Substitutions in a minibinder against Alcanivorax CheW

The starting design is a 63-residue minibinder with three helices. It lays its first two helices and their connecting loop against the target, the chemotaxis protein CheW from an unclassified Alcanivorax. All structures and binding effects described here are predicted by computation, and none has been measured in a laboratory.

Target sequence: MEANQLICTFSVAEKHYGVVVDHVQEVLANHQITDIPLAPPGVLGLMNIRGRIVPAIALRKVLRLPGENEDDNTINIIINHGGEQVGLMVDRIGDIVSVLPEEIEPPPETLKGAPRKFMRGVFPVQGTLYLLLDLDTLLADELCSRSASRAAHSLLQ

Starting binder sequence: NKLRELYREKLLRQFQRIARRFGFGYKSWAELLAAFEKFMADTADQLPDPDDPEDRAEILLSQ

This is the structural model for those sequences.
Amino acid sequence: MEANQLICTFSVAEKHYGVVVDHVQEVLANHQITDIPLAPPGVLGLMNIRGRIVPAIALRKVLRLPGENEDDNTINIIINHGGEQVGLMVDRIGDIVSVLPEEIEPPPETLKGAPRKFMRGVFPVQGTLYLLLDLDTLLADELCSRSASRAAHSLLQ
Amino acid sequence: NKLRELYREKLLRQFQRIARRFGFGYKSWAELLAAFEKFMADTADQLPDPDDPEDRAEILLSQ
């Protein structure tokens, strides 16, 4: 028996994304993020959430999106995946939407600025396209620890 | 006390696992421990107080 996917939607740098709700523990606004020496560029810092240490992932940097994170208006989506907790720092939280699995299509080949490796697919909600994150790939040790903020200009012309 | 020390050891292990998984740039145990100590000091207000009975219960439940 196959059920619809429940997806928690959000935005970063005015682009629309989603994650499967099953992995979402909670959403925290303006929680203190502690800067830690020698953290990789993809990790903004660490949070203490009820006695648990949770890294705050600089999703803007991981996805190679423009702009800077806001210090005094932060939103973190706390993901629990494979026994690991991480916070995905986003600009705005959206609605939870229900999507049929067959409505999720592969990411467009022309998607610029976002690593396709982190995307499971794309889906429409009322005419707006959302990119579904691949949490397995995003939370893989080697991909998160690389220099994800390394600026790369794709020069086709 | 023993509860405070056990709780600190649990947090240190979490810190180590996170640092390894996400590739923090520590070159020695001493660097890692110094960063952990800084983290603990910077978040002291957010940690349960073992001397407070309500916080003490929270610590025991988190084990």

On the binder's first helix, L11, F15, I18 and F22 cover a hydrophobic surface that includes target I36, L46, I53, P55 and V86, while binder R17 forms a salt bridge with target E84. The binder loop from F24 to Y26 follows target residues I36 to P40. The second helix brings binder F39 to the hydrophobic surface and binder D42 and Q46 to target T34 and Q32. Below, residues belong to the binder unless marked as the target's.

Trial 1 combines I18->V and F22->L, and the design ranks worse than the start. Both side chains shrink. V18 no longer reaches target I53, and L22 gives up target V43, I57 and V86, leaving each touching only target P55. The R17 salt bridge also disappears. Thinner hydrophobic coverage is a likely cause, and the start remains the running best.

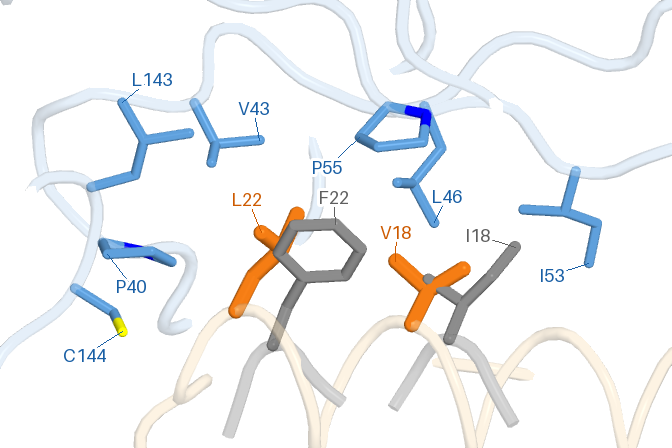
F22->L and I18->V near target V43, I53 and P55, with old side chains in gray, new ones in orange and target residues in blue. Dashes in these pictures mark polar contacts in a single prediction; the text counts only contacts that most of the models share.

Trial 2 pairs I18->V with S62->A, leaving predicted affinity about the same. Position 62, on the third helix, makes no lasting contact in either form. The contact with target I53 and the R17 salt bridge are again lost, while F24 and F39 gain packing. Since valine is tolerated here, F22->L probably accounts for the decline in trial 1. Neither substitution is kept.

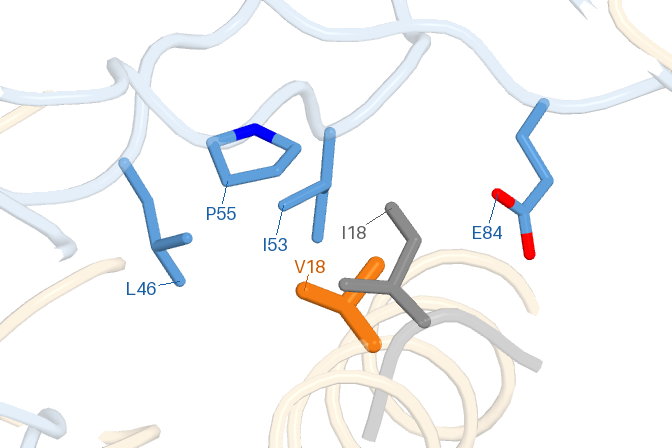
I18->V beside target L46, I53, P55 and E84.

With L11->Q and K38->G, trial 3 ranks better and becomes the running best. Q11 keeps the leucine's contact with target I53 and adds target G51. On the second helix, G38 gives up the lysine's hydrogen bond to the target D35 backbone and its contact with target P37. Nearby, F39 now reaches target M47 and N48, and D42 gains a hydrogen bond to target Q32. Removing the lysine may let this helix settle differently, although either substitution could be responsible.

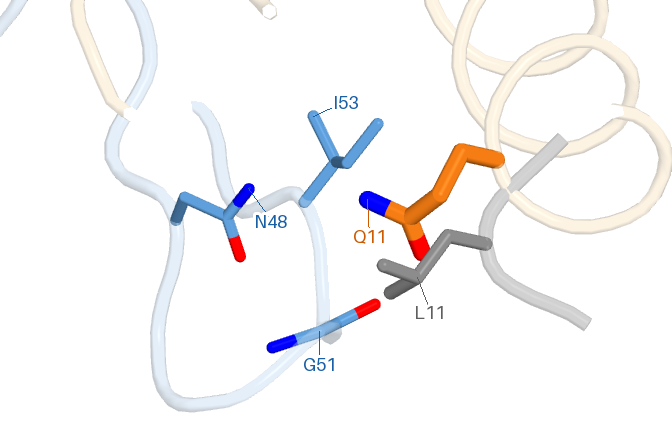
L11->Q beside target N48, G51 and I53.

Trial 4 introduces F24->P and P48->A, and predicted affinity is far lower. P24 retains target I36 but trades target A39 and P40 for target L38. In the loop after the second helix, A48 loses the proline's contact with target R50. The binder shifts, and F15 leaves target I36. Replacing a broad aromatic ring with a backbone-constraining proline may distort the first loop, but the two effects are not separated.

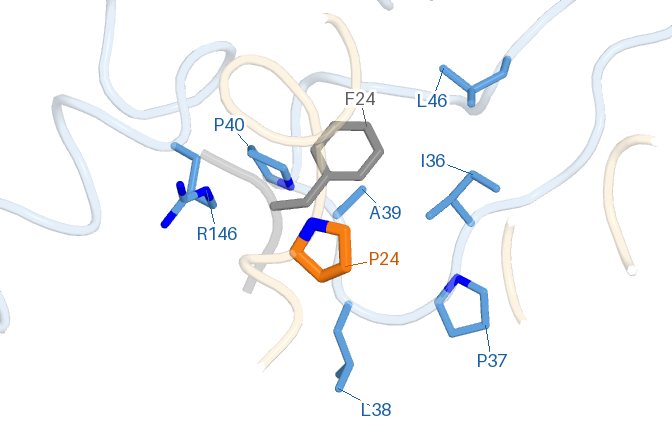
F24->P with target I36 to P40, L46 and R146.

Trial 5, R21->Y with D42->H, is far less likely to bind, by the model. In the running best, R21 hydrogen bonds to target H81, whereas tyrosine only grazes target L139 and A140. H42 still hydrogen bonds to target Q32 and T34 but lacks the aspartate's backbone hydrogen bond with target Q32. Q14 also loses its bond to the target G51 backbone. Disturbed polar contacts at either substituted site could explain the drop.

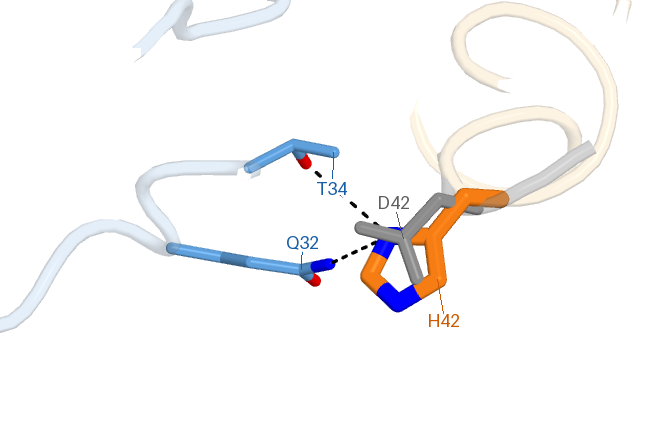
D42->H beside target Q32 and T34.

In trial 6, E31->Q and Q46->D give higher predicted affinity, and both are carried forward. Position 31 only brushes target L38 before and after. D46 exchanges the glutamine's hydrogen bond to target Q32 for contact with target N48. Y7 and K10 gain hydrogen bonds to target N48 and the target G51 backbone, respectively, while T43 loses its bond to target N48 and E58 its salt bridge with target R50. These mixed changes do not clearly explain the gain.

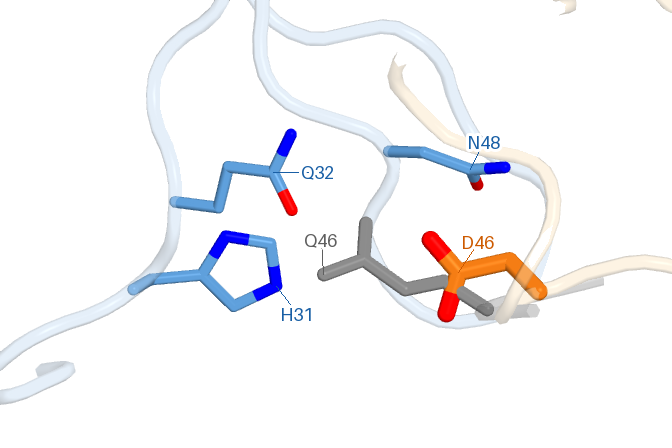
Q46->D among target H31, Q32 and N48.

Trial 7 makes the substitutions Q14->F and D46->L and ranks worse than the running best. F14 still lies against target R52 and I53, but its ring cannot reproduce the glutamine's hydrogen bonds to the backbone of target G51 and I53. L46 touches target N48 much as aspartate does. Leaving those backbone groups without a polar partner is a plausible cost, although the leucine may contribute.

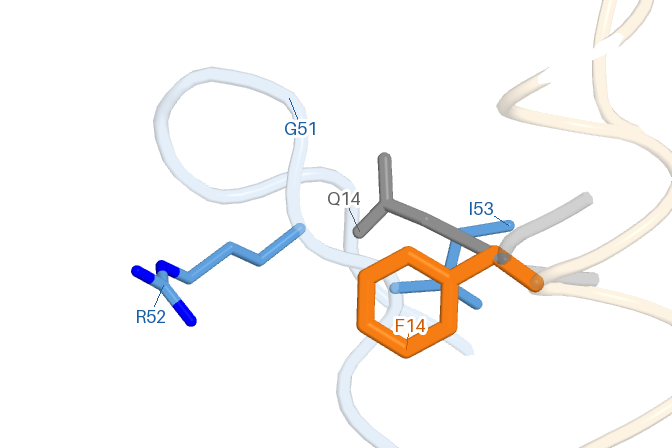
Q14->F against target G51, R52 and I53.

Trial 8 combines I18->V with Y26->F, and the ranking hardly moves. V18 again lets go of target I53, which F15 now contacts. Lacking a hydroxyl, F26 loses the hydrogen bond to the target P37 backbone but still rests on target L38. Added packing by F15 and F24 may offset these losses. The running best is unchanged.

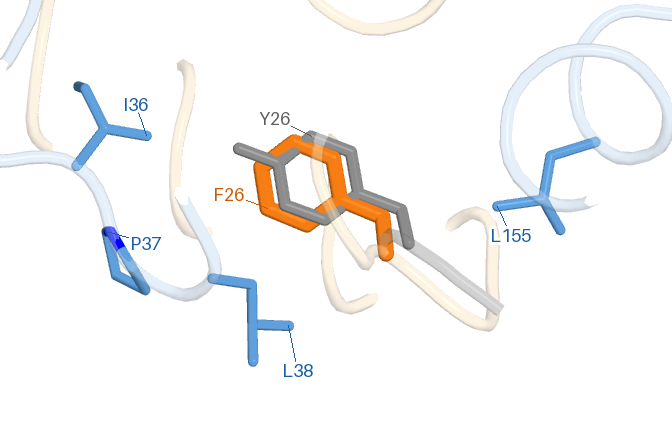
Y26->F near target I36, P37, L38 and L155.

Trial 9 brings R20->D, F22->Q and L32->A, and predicted affinity is lower. D20 gains a backbone hydrogen bond with target S149 where arginine has no stable contact, and position 32 stays clear of the target. Q22 loses the ring's packing against target P55 and V86 and only skims target P40, V43 and L143. A polar amide seems a poor match for this hydrophobic patch, though it is not tested alone.

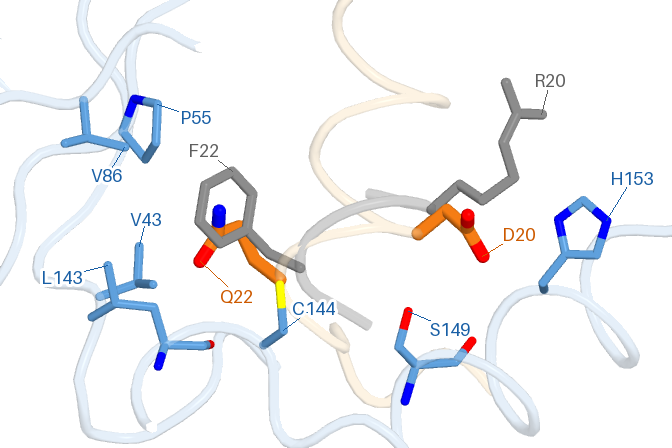
F22->Q and R20->D with target V43, P55, V86, L143 and S149.

With E9->R and Y26->F, trial 10 is about as likely to bind as the running best, by the model, and is not kept. Position 9, on the first helix, does not engage the target with either charge. F26 again keeps target L38 and loses the bond to target P37. No contacts are gained elsewhere this time, which suggests that the tyrosine hydroxyl contributes little.

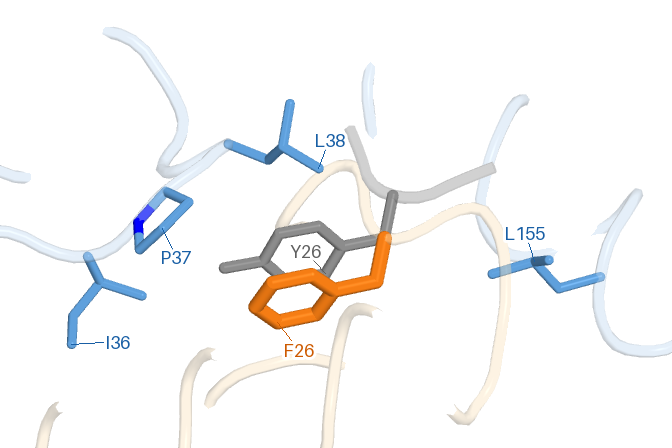
Y26->F beside target P37 and L38, with target I36 and L155 also drawn.

Trial 11 pairs L32->Y with D42->H and ranks far worse. Y32 makes a new contact with target L156. H42 presses against target Q32 and T34 and hydrogen bonds to both, but again lacks the backbone bond with target Q32. Histidine is common to this large drop and that of trial 5, making it the likely cause. Its bulkier ring may fit this polar site poorly.

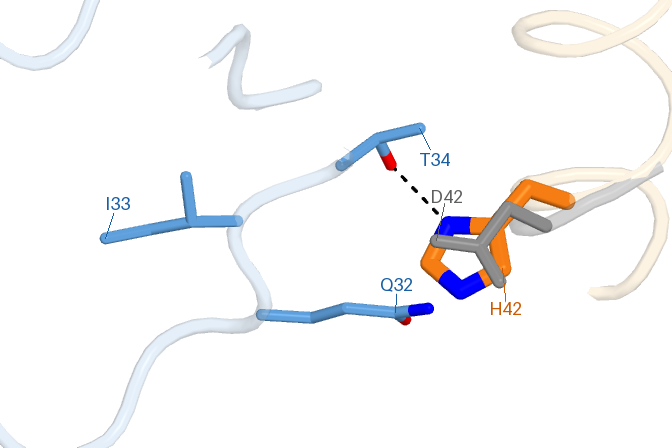
D42->H against target Q32, I33 and T34.

Trial 12 introduces Y7->F, F24->R and L32->I, and the model finds the design far less likely to bind. No reliable placement on the target emerges, so new contacts cannot be described. F7 lacks the hydroxyl for a hydrogen bond to target N48, and R24 puts a charge where phenylalanine covers target I36, A39 and P40. Together with trial 4, this suggests a need for F24, although neither trial isolates it.

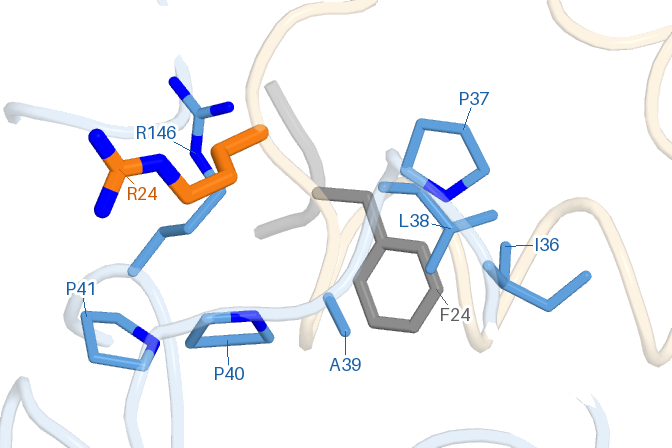
F24->R with target I36 to P41 and R146.

In trial 13, R17->A and F22->Y leave predicted affinity essentially level, and neither is carried forward. A17 loses the salt bridge with target E84. Y22 keeps target P55, exchanges target V86 for target L143, and hydrogen bonds to target E84. An aromatic ring at position 22 appears to preserve much of the packing, and its hydroxyl may partly replace the arginine's interaction.

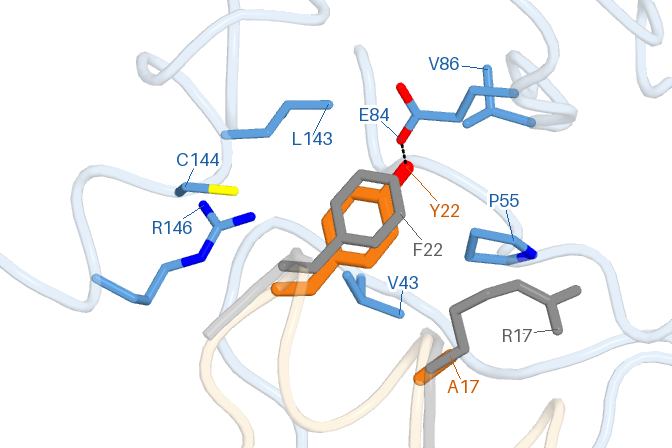
F22->Y and R17->A near target P55, E84, V86 and L143.

Trial 14, K10->E with F15->L, ranks far worse. E10 loses the lysine's hydrogen bond to the target G51 backbone, as expected of a side chain that cannot normally donate one. L15 touches target I53 instead of spanning target I36 and L46, and D42 loses a hydrogen bond to target Q32. Leucine may underfill the middle of the hydrophobic surface, but the charge reversal could also matter.

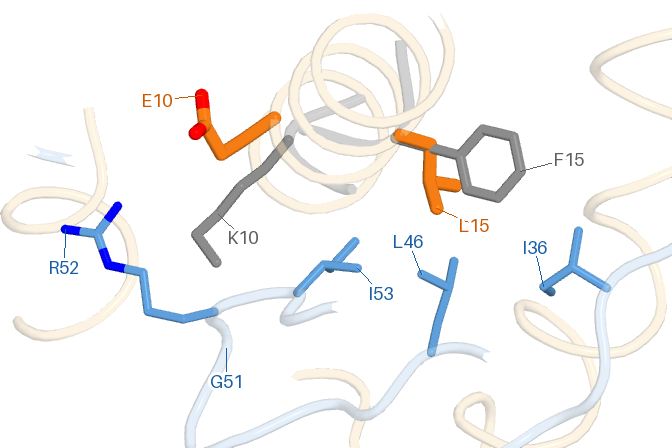
F15->L and K10->E with target I36, L46, G51 and I53.

Trial 15 combines F22->N and S28->I, and predicted affinity is far lower. The model finds no dependable bound arrangement. In the running best, loop residue S28 has no lasting target contact, whereas F22 covers target P55 and V86. The small, polar asparagine is therefore the stronger suspect, in keeping with the declines for designs carrying leucine or glutamine there.

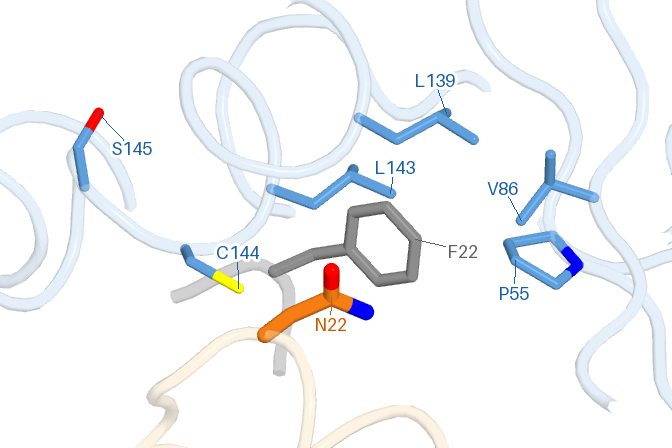
F22->N with target P55, V86, L139, L143 and C144.

Trial 16 makes Q16->R, L47->Q and R56->A, and the design is more likely to bind, by the model, becoming the running best. None of the replaced residues has a stable target contact. R16 now grazes target L156, and A56 remains uninvolved. Q47 lies against target N48 and forms a backbone hydrogen bond with target R50. Its neighbor D46 gains contact with target H31 and a backbone-to-backbone bond with target R50, while Y7 and K10 lose their hydrogen bonds. Closer pairing around Q47 plausibly explains the gain, but no single substitution can be credited.

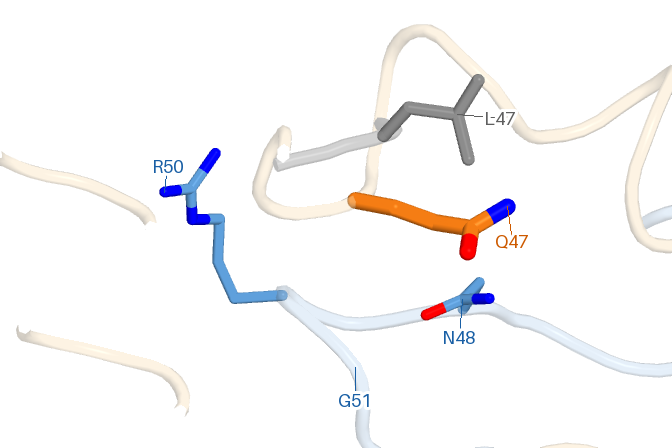
L47->Q near target N48, R50 and G51, with the old binder laid onto the new pose.

Trial 17 combines I18->V, D42->A and P48->L and ranks about the same, so the running best stands. V18 keeps only target P55. A42 loses the hydrogen bonds to target Q32 and T34, while L48 keeps target R50 and adds target G51. Unless gains elsewhere mask a cost, the aspartate's bonds are dispensable. The declines with H42 thus seem to reflect what histidine introduces more than what it removes.

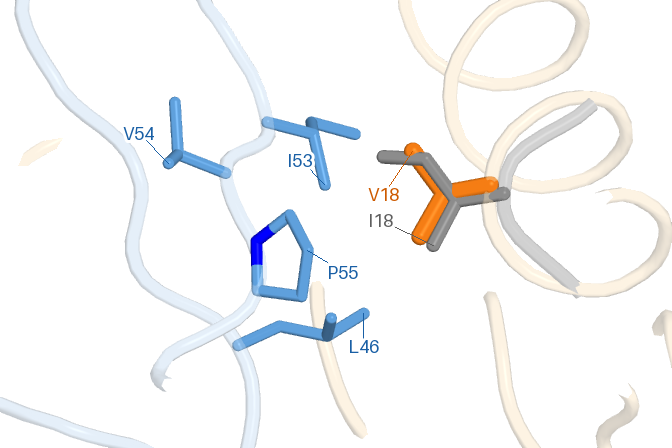
I18->V beside target L46, I53, V54 and P55.

The best design overall is that of trial 16, which carries L11->Q, Q16->R, E31->Q, K38->G, Q46->D, L47->Q and R56->A. It ranks far better than the start, and its interface is predicted with confidence.

Final binder sequence: NKLRELYREKQLRQFRRIARRFGFGYKSWAQLLAAFEGFMADTADDQPDPDDPEDAAEILLSQ

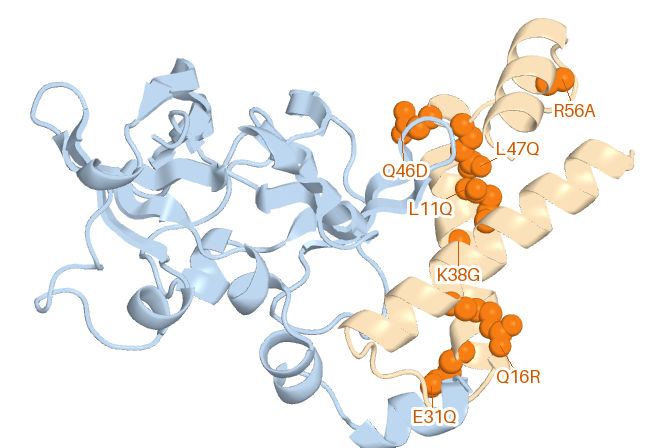
The final complex, with the target in pale blue, the binder in pale orange and side chains that differ from the start as orange spheres.

For this target, the predictions favor aromatic side chains over its hydrophobic surface: F15 on target I36 and L46, F22 on target V43, P55 and V86, and F24 on target I36, A39 and P40. F39 also packs broadly there, though it is never varied. Tyrosine at 22, valine at 18 and phenylalanine at 26 appear tolerated.

Around this core, the predictions favor polar residues and hydrogen bonds involving the backbone. Q14 bonds to the backbone of target G51 and I53 with Q11 alongside, and D46 and Q47 pair with target R50, which also forms salt bridges with D55 and E58. Position 42 accepts a compact aspartate or alanine. The predictions disfavor designs with a nonaromatic residue at 22, proline or arginine at 24, histidine at 42, phenylalanine at 14, or leucine at 15 together with glutamate at 10. Because every trial changes several residues, each of these preferences remains an inference.